The binding site on this target, an ASCH domain-containing protein from Vibrio, mixes two kinds of chemistry. Leucine, valine and isoleucine side chains lie among aspartates and glutamates, across helices, strands and loops. A binder must cover the nonpolar groups while leaving nearby carboxylates and backbone atoms with hydrogen-bond partners or access to water. All structures and binding effects described here come from computation, not from experiment.

Target sequence: MDYFYLDGVERKVCDIKRRRFCNNKNDSNECANLVRVGRKKATSSLLDAYVLEGEAIPREGELTIVEDWDGNKVCVVKVVDVQILSLSEVSVQHAIMEGEGDCTLAFWRKAHDSAFRSDCEEYDIEYNEERLIVFEVFEVVHDFISNRN

The starting binder, an antibody Fv: VH: EVQLQESGPSLVKPSQTLSLTCSVTGDSKRIKGVSWIRKFPGNKLEYMGYISKSGNPFYHPSLKSRISITRDTSKNQHYLQLSSVTTEDTATYYCANGMREYWGEGTLVTVSA VL: DIVLTQSPATLSVTPGDSVSLSCRASQSIGGLSHWYQQKSHESPRLLIKYIRQLVSGIPSRFSGSGSGTDFTLSINSVETEDFGMYFCQQLHGRVRTFGGGTKLEIK

Folding the sequences together gives this model.
């Protein structure tokens, strides 16, 4: 039913996968808005999670609809870069691009240490600083809030 | 310690369904997803498919019409079914964890009239 | 399908030689390349994860390198226990494939 335009090409909303950030309403809605306004330009995921769940890592050019907690469309993002790096290689620049909290590396490490440690326990793999993450960089290509049709 | 063991028939007739079981013993909570791999005569490996930690099966496209991978978490068993077999399905069949750090010993299955 | 081409098909060496085994992918697979060893009458053994991460318990004479579509397994000073088959694997997405293998044999 719903459509949007990207570079003059009509795209069906139903053909594009959806994603939601975070695991609670307040954080999910905040992250979705940070993406929509261009502050959150990246996200980090455990590489082993992609492998163990059989999911392809993001590819440059891939489109995704960002949802709020209730499943409403917020924006469409396009992957512009994908990096695979260890937790020890994460820098303040990565934290700034992820755009969460005060954008410090300390905040980034605190938030992700808890989440990735929990994931490693779930997957029964060792958590350490050599664990690889997928650092996905994206840009907003459509804003459903500002482009209400 | 985690161990995987394949079991099932060693001889199957053409057109029948090959059914194999992968039994997980030891600290089985560490094995949530299982891959099935086979080695043909001539030392060629084929990744047949797997069942993820979440219980979702994924299959090699060439096998999609004939393959089923399932599990019973209460029994710590994973199952492979391959229907309509031919002599080209003769191979050693392995199960392995999702990270493929732990492999079963493999079981040779011959498809012959 | 992503095709992995391994070369050479057979590599004959004398113990003590250093060797490199090649794996080329038909399209970029990112860092999602693994290497396996299989000796006669044994199950495959994971050697290297994600291009270059050596698995615990694997001798340090094994190493991996590469990026994009070109990946290499190196063995520094081959030992007699290293003879056998070597396979690369791609794990990009839901269709996972192995290369055709390289046989490492005594000269």
């Amino acid at each position: 039913m719903d459509y949007f335009y990207l570079d003059g090409v009509e795209r069906k909303v139903c053909d594009i996968k959806r994603r939601r950030f975070c695991n609670n309403k307040n954080d999910s809605n905040e992250c979705a808005n940070l993406v929509r306004v261009g502050r959150k330009k990246a996200t980090s995921s455990l590489l082993d999670a992609y492998v163990l769940e059989g999911e392809a890592i993001p590819r440059e050019g891939e489109l995704t609809i960002v949802e709020d907690w209730d499943g409403n469309k917020v924006c469409v993002v396009k992957v512009v870069d994908v990096q695979i790096l260890s937790l020890s290689e994460v820098s303040v620049q990565h934290a700034i691009m992820e755009g969460e909290g005060d954008c410090t590396l300390a905040f980034w490490r605190k938030a992700h240490d808890s989440a990735f440690r929990s994931d490693c326990e779930e997957y029964d793999i060792e958590y350490n600083e050599e664990r690889l993450i997928v650092f996905e960089v994206f840009e907003v290509v459509h804003d459903f809030i500002s482009n209400r049709n | 310690e985690v161990q995987l063991q394949e079991s099932g028939p060693s001889l199957v007739k053409p057109s029948q369904t090959l059914s194999l079981t992968c039994s997980v013993t030891g600290d089985s909570k560490r094995i949530k997803g299982v891959s099935w791999i086979r080695k043909f005569p001539g030392n060629k490996l084929e990744y047949m498919g797997y069942i993820s930690k979440s219980g979702n099966p994924f299959y090699h496209p060439s096998l999609k019409s004939r393959i089923s991978i399932t599990r019973d978490t209460s029994k710590n068993q994973h199952y492979l079914q391959l229907s309509s077999v031919t002599t080209e399905d003769t191979a050693t069949y392995y199960c392995a964890n999702g990270m493929r750090e732990y492999w079963g010993e493999g079981t040779l299955v011959t498809v012959s009239a | 399908d992503i095709v992995l081409t391994q070369s050479p098909a057979t590599l004959s060496v004398t113990p003590g030689d250093s060797v490199s085994l090649s794996c080329r992918a038909s399209q970029s697979i990112g860092g999602l390349s693994h290497w396996y060893q299989q000796k006669s009458h044994e199950s495959p053994r994971l050697l290297i994860k994600y291009i270059r991460q050596l698995v615990s318990g694997i001798p340090s004479r094994f190493s991996g390198s590469g990026s994009g579509t070109d990946f290499t397994l190196s063995i520094n000073s081959v030992e007699t226990e290293d003879f056998g088959m070597y396979f690369c694997q791609q794990l990009h997405g839901r269709v996972r494939t192995f290369g055709g293998g390289t046989k490492l044999e005594i000269k």

Binder residues carry the prefix H: for the heavy chain or L: for the light chain, and target residues have no prefix. Numbering runs sequentially along each chain. Each variant is made from, and compared with, the best design so far.

## Variant 1: L:Q53L and L:G93W

Together, L:Q53L and L:G93W are predicted to diminish binding greatly. L:Gln53, in CDR-L2, hydrogen-bonds to the backbone of Glu130 and rests against Leu132; a leucine side chain cannot make that bond. L:Gly93, in CDR-L3, lies at the edge of Gly54, Glu55 and Ala56, where tryptophan may be too large. The variant has no reliable bound structure, and either replacement could be responsible. Both are discarded.

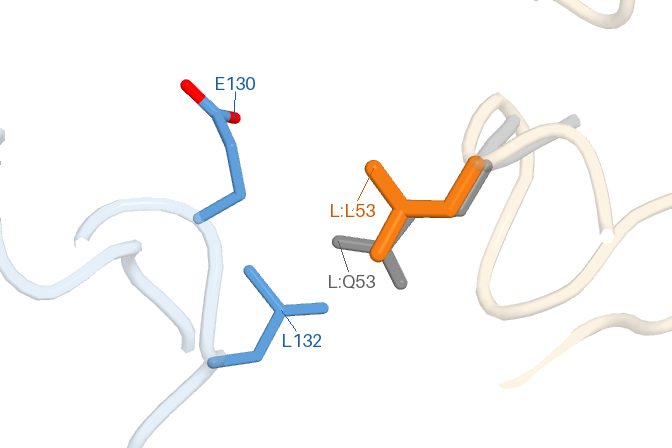
L:Q53L near Glu130 and Leu132, with the old side chain in gray, the new one in orange and target residues in blue. These views use one predicted model apiece and draw its polar contacts as dashes; only those that persist from model to model count as bonds in the text.

## Variant 2: L:Y50R

L:Y50R brings a large predicted loss. L:Tyr50, in CDR-L2, suits both sides of the site's chemistry: it lies against Leu47, Val51 and Leu132 and also hydrogen-bonds to Asp48. Arginine could in principle pair with the aspartate, but the model cannot place this variant with confidence. A flexible, charged side chain is probably a poor cover for the nonpolar patch, and nearby Arg131 may repel it. Tyrosine stays.

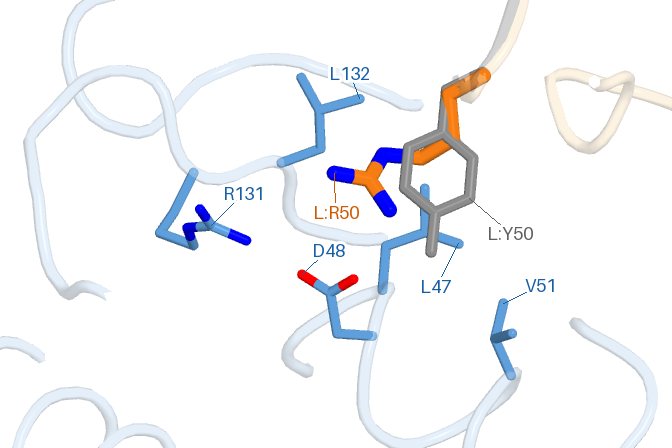
L:Y50R, overlaid on the earlier design's pose, with Leu47, Asp48, Val51, Arg131 and Leu132.

## Variant 3: L:R94K

With L:R94K, predicted binding is essentially unchanged. L:Arg94, in CDR-L3, forms a salt bridge with Glu55, whereas the lysine only grazes Gly54 and Ala56. The bridge therefore seems to contribute little, as often happens when water competes for both charges. The replacement is not kept.

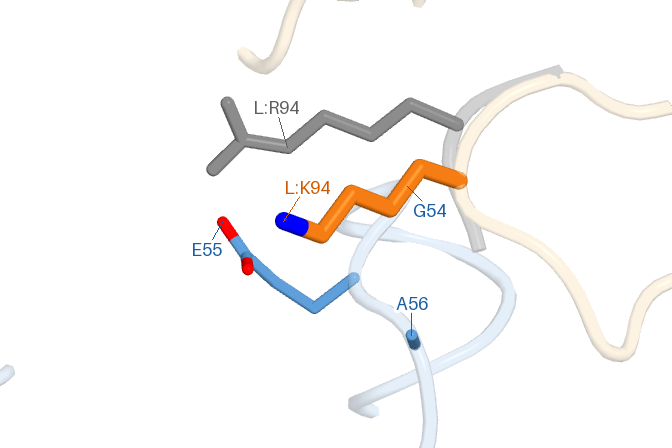
L:R94K beside Gly54, Glu55 and Ala56.

## Variant 4: L:R96S

L:R96S makes a poorer predicted binder. L:Arg96, also in CDR-L3, touches Val51 and hydrogen-bonds to its backbone. Serine is probably too short to do either, although the variant's pose is too uncertain to confirm this. Arginine is retained.

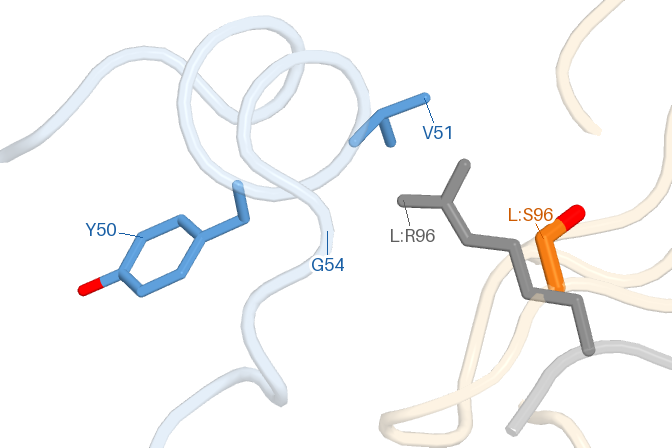
L:R96S with the target's Tyr50, Val51 and Gly54.

## Variant 5: H:S54Y

The H:S54Y variant is less likely to bind, by the model. H:Ser54, in CDR-H2, donates a hydrogen bond to Glu53. Tyrosine also has a hydroxyl, but carries it at the far end of a rigid ring that may not fit beside the glutamate. No dependable pose emerges, and the starting design remains the best so far.

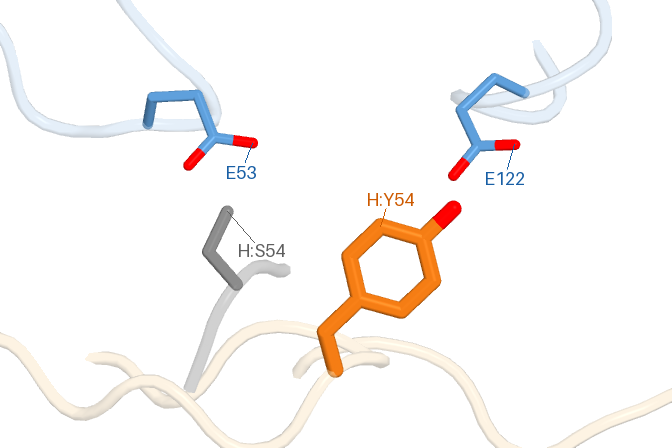
H:S54Y, superimposed on the earlier design's pose, near Glu53 and Glu122.

## Variant 6: L:L32F and L:L91T

Combining L:L32F with L:L91T is predicted to diminish binding sharply. L:Leu32, in CDR-L1, sits against Leu47 and Ile57, while L:Leu91, in CDR-L3, just reaches Val51. Phenylalanine adds bulk at the first position, and threonine is shorter and more polar at the second. Either could disturb this nonpolar region, but the pairing and an uncertain pose prevent separating their effects. Both leucines stay.

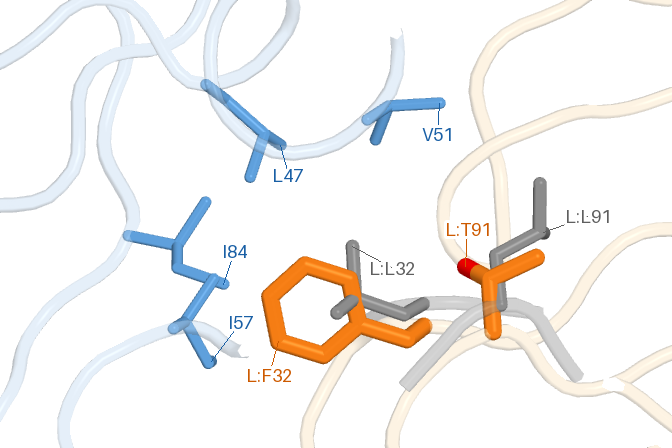
L:L32F and L:L91T, laid over the earlier design's pose, with Leu47, Val51, Ile57 and Ile84.

## Variant 7: H:M99Y

H:M99Y gives a far poorer predicted binder. H:Met99, in CDR-H3, lies against Asp48 and Leu52. With tyrosine, the model finds no convincing arrangement of the complex. The space may suit an aliphatic side chain better than a broad ring with a polar tip, and the replacement is dropped.

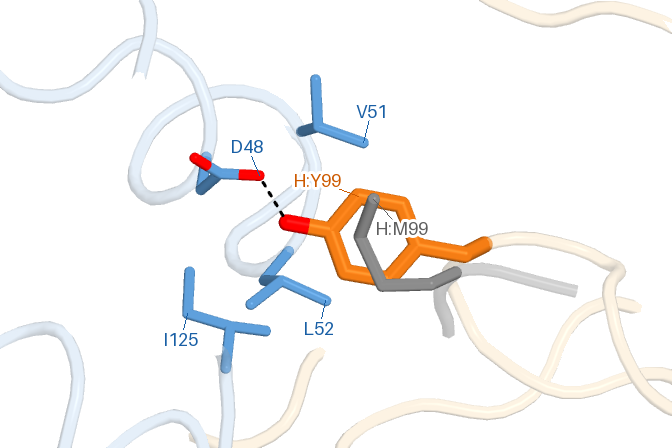
H:M99Y among Asp48, Val51, Leu52 and Ile125.

## Variant 8: L:H92N

L:H92N is predicted to boost binding. L:His92, in CDR-L3, contacts Ile57 and Arg59 and hydrogen-bonds to the latter. Asparagine instead settles against Ala56 and hydrogen-bonds to the backbone of Ile57. A backbone partner is generally less mobile than an arginine side chain, which may make this the more useful bond. The variant becomes the best design so far.

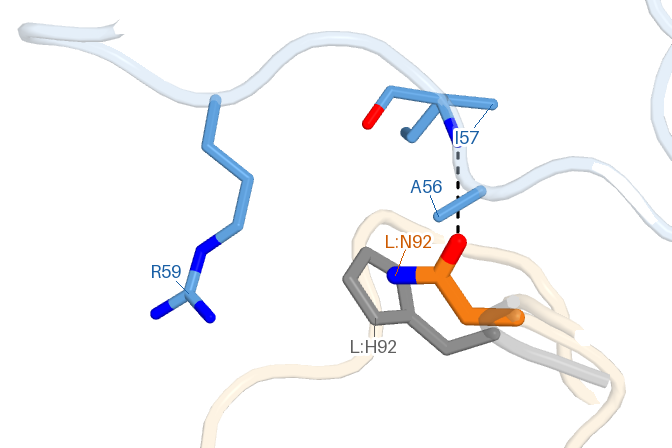
L:H92N alongside Ala56, Ile57 and Arg59.

## Variant 9: H:S54G, H:G98S and L:L32E

The set H:S54G, H:G98S and L:L32E produces a large predicted loss and leaves the pose unresolved. In the best design so far, H:Ser54 only skims Glu53, and H:Gly98, in CDR-H3, only skims Leu52. L:Leu32 still meets Leu47 and Ile57, so a carboxylate there is a plausible cause. However, adding or removing glycine can also alter a loop, and no single replacement can be blamed. None is kept.

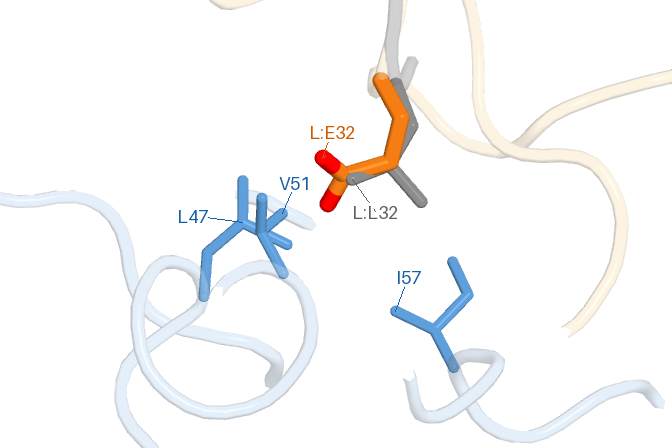
L:L32E, overlaid on the earlier design's pose, with Leu47, Val51 and Ile57.

## Variant 10: H:S54K and L:R94P

Pairing H:S54K with L:R94P yields a predicted gain. Where H:Ser54 hardly reaches Glu53, lysine lies against it, bringing a flexible, positive side chain to an acidic residue. L:Arg94 by now makes only slight contact with Gly54, as does the proline that replaces it. The lysine contact offers one explanation and a stiffer CDR-L3 another, but neither replacement is tested alone. Both are carried forward.

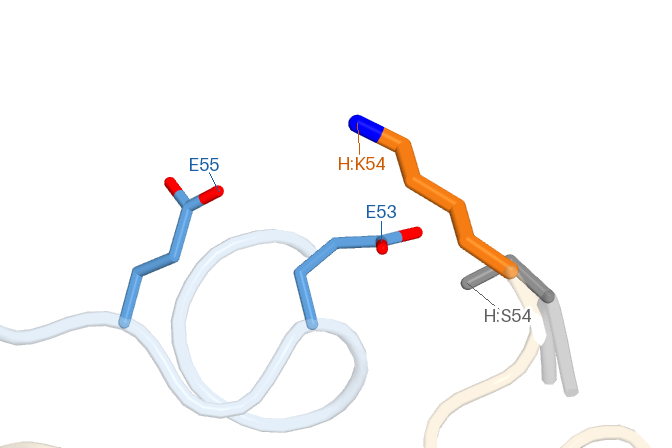
H:S54K near Glu53 and Glu55.

## Variant 11: H:K32R

H:K32R has no appreciable effect on predicted binding. In CDR-H1, lysine rests against Tyr123, whereas arginine hydrogen-bonds to the backbone of Asp124. One interaction appears to be traded for another of similar worth, so a new backbone bond is no guarantee of a gain. Lysine stays.

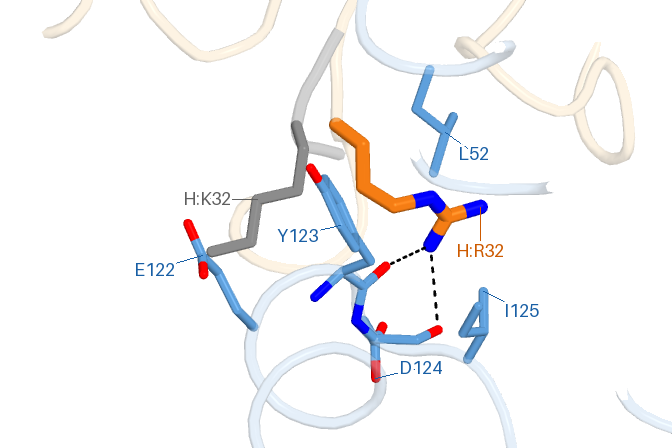
H:K32R with Leu52 and the stretch from Glu122 to Ile125.

## Variant 12: L:G30L

The L:G30L variant is about as likely to bind as its parent, by the model. L:Gly30, in CDR-L1, is only marginally in touch with Ile57 and Ile84. Leucine makes fuller contact with Ile57, and elsewhere H:Met99 comes against Ile125. These added contacts do not explain the level result, and glycine is retained.

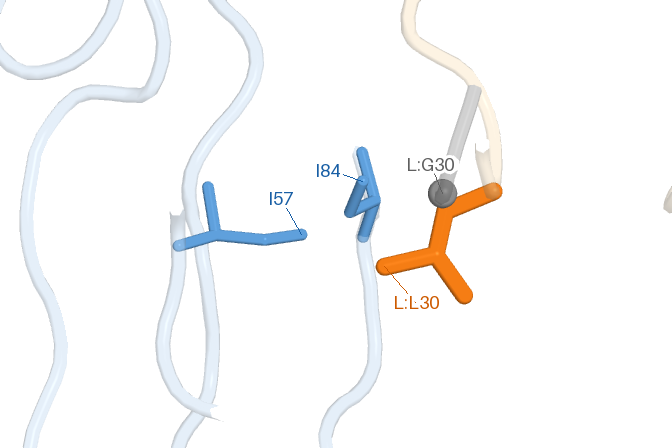
L:G30L next to Ile57 and Ile84.

## Variant 13: L:L32Y

On its own, L:L32Y is predicted to diminish binding severely. The fit of L:Leu32 against Leu47 and Ile57 gives way to a complex the model cannot settle. Along with the losses in the variants carrying phenylalanine or glutamate here, this suggests a snug, nonpolar space that favors leucine's size and shape. Only the tyrosine result isolates the position. Leucine is kept.

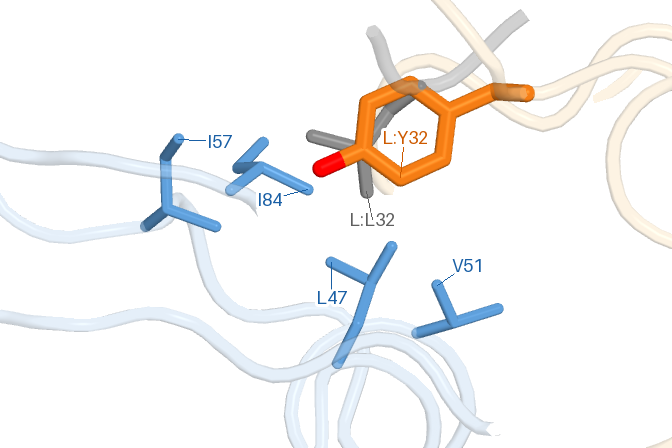
L:L32Y among Leu47, Val51, Ile57 and Ile84.

## Variant 14: H:R30K, H:S52T and H:M99L

H:R30K, H:S52T and H:M99L together make a better predicted binder. At H:30, in CDR-H1, lysine stays at the fringe of Asp124, as arginine did. In CDR-H2, H:Thr52 presses against Glu53, which serine only brushed. H:Leu99 preserves methionine's contact with Leu52, consistent with a preference for aliphatic side chains there.

Elsewhere, H:Tyr50 gains contact with Gly54 and a hydrogen bond to its backbone, and L:Leu91 closes on Val51. These conservative replacements may let the whole interface seat more closely, though the credit cannot be divided. All three enter the best design so far.

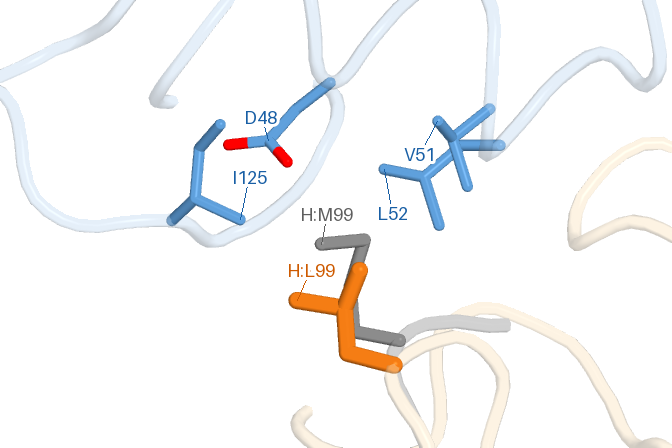
H:M99L with Asp48, Val51, Leu52 and Ile125.

## Variant 15: H:K53H

A predicted gain follows from H:K53H. In CDR-H2, H:Lys53 hydrogen-bonds to the backbone of Glu122. Histidine hydrogen-bonds to Glu122 and also lies against Tyr123, so its compact, polar ring may suit this pair of neighbors better. H:Lys30 gains contact with Asp124 and H:Leu99 with Ile125, while H:Lys32 loses contact with Ile125 and H:Tyr50 loses its bond to Gly54. The benefit may thus partly reflect a wider adjustment. Histidine is carried forward.

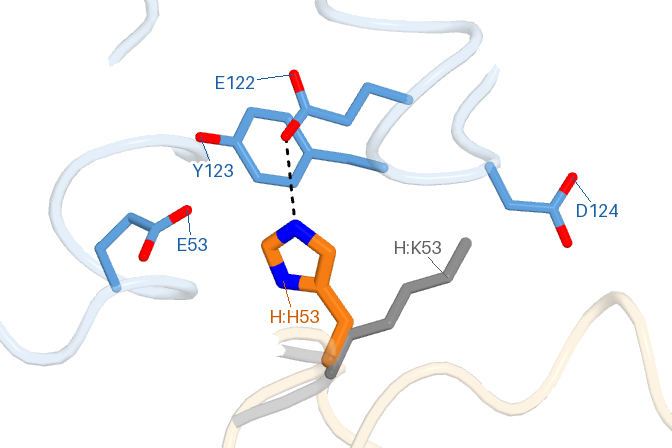
H:K53H beside Glu53, Glu122, Tyr123 and Asp124.

## Variant 16: L:Y50R and L:G93A

With L:Y50R and L:G93A, the design is much less likely to bind, by the model. L:Tyr50 still covers Leu47, Val51 and Leu132 and both touches and hydrogen-bonds to Asp48, while L:Gly93 remains on the margin of Gly54, Glu55 and Ala56. The new complex cannot be positioned reliably. L:Y50R alone caused a large predicted loss earlier and could account for this one, leaving the effect of alanine unknown. Neither replacement is adopted.

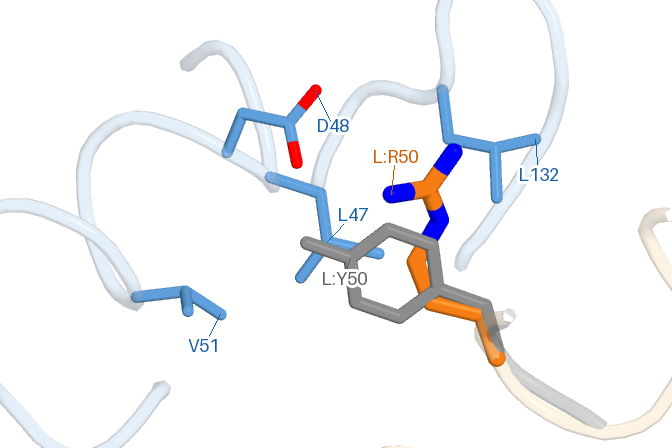
L:Y50R, superimposed on the earlier design's pose, with Leu47, Asp48, Val51 and Leu132.

## The resulting design

The best design overall is variant 15, which carries H:R30K, H:S52T, H:K53H, H:S54K, H:M99L, L:H92N and L:R94P. It is a far better predicted binder than the starting design, and its interface is modelled with confidence.

Final sequence: VH: EVQLQESGPSLVKPSQTLSLTCSVTGDSKKIKGVSWIRKFPGNKLEYMGYITHKGNPFYHPSLKSRISITRDTSKNQHYLQLSSVTTEDTATYYCANGLREYWGEGTLVTVSA VL: DIVLTQSPATLSVTPGDSVSLSCRASQSIGGLSHWYQQKSHESPRLLIKYIRQLVSGIPSRFSGSGSGTDFTLSINSVETEDFGMYFCQQLNGPVRTFGGGTKLEIK

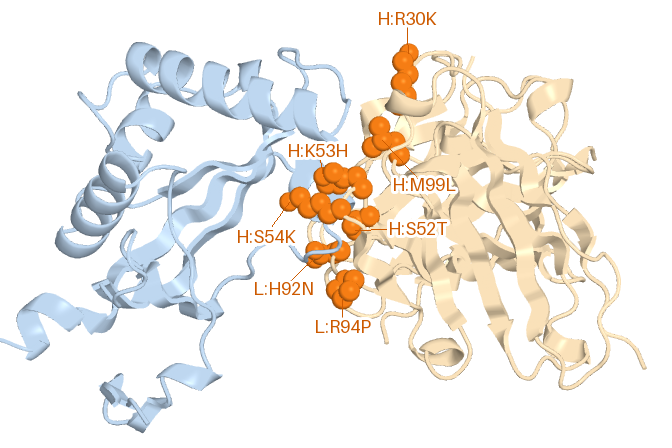
The whole final complex, with the target in pale blue, the binder in pale orange and side chains that differ from the start as orange spheres.

## What this target wants from a binder

The predictions favor closely fitting cover for the nonpolar residues: tyrosine at L:50 over Leu47, Val51 and Leu132, with its bond to Asp48; leucine at L:32 against Leu47 and Ile57; and an aliphatic residue at H:99 against Leu52 and Ile125.

They also favor polar side chains that reach the target's backbone, namely L:Asn92 at Ile57 and L:Arg96 at Val51. L:Gln53 does the same at Glu130, although it is never varied alone. Along the acidic residues, the favored CDR-H2 has histidine at H:53 for Glu122 and Tyr123. It also has threonine at H:52 and lysine at H:54, both introduced with other replacements, which meet Glu53, the lysine through a salt bridge in the final model.

The modelled results argue against tyrosine at L:32, H:54 or H:99, arginine at L:50 and serine at L:96. The replacements tested singly at L:30, L:94 and H:32 make little predicted difference. An added contact or opposite charge is therefore not enough, and side chains that match both the shape and the polarity of their neighbors fare best in these predictions.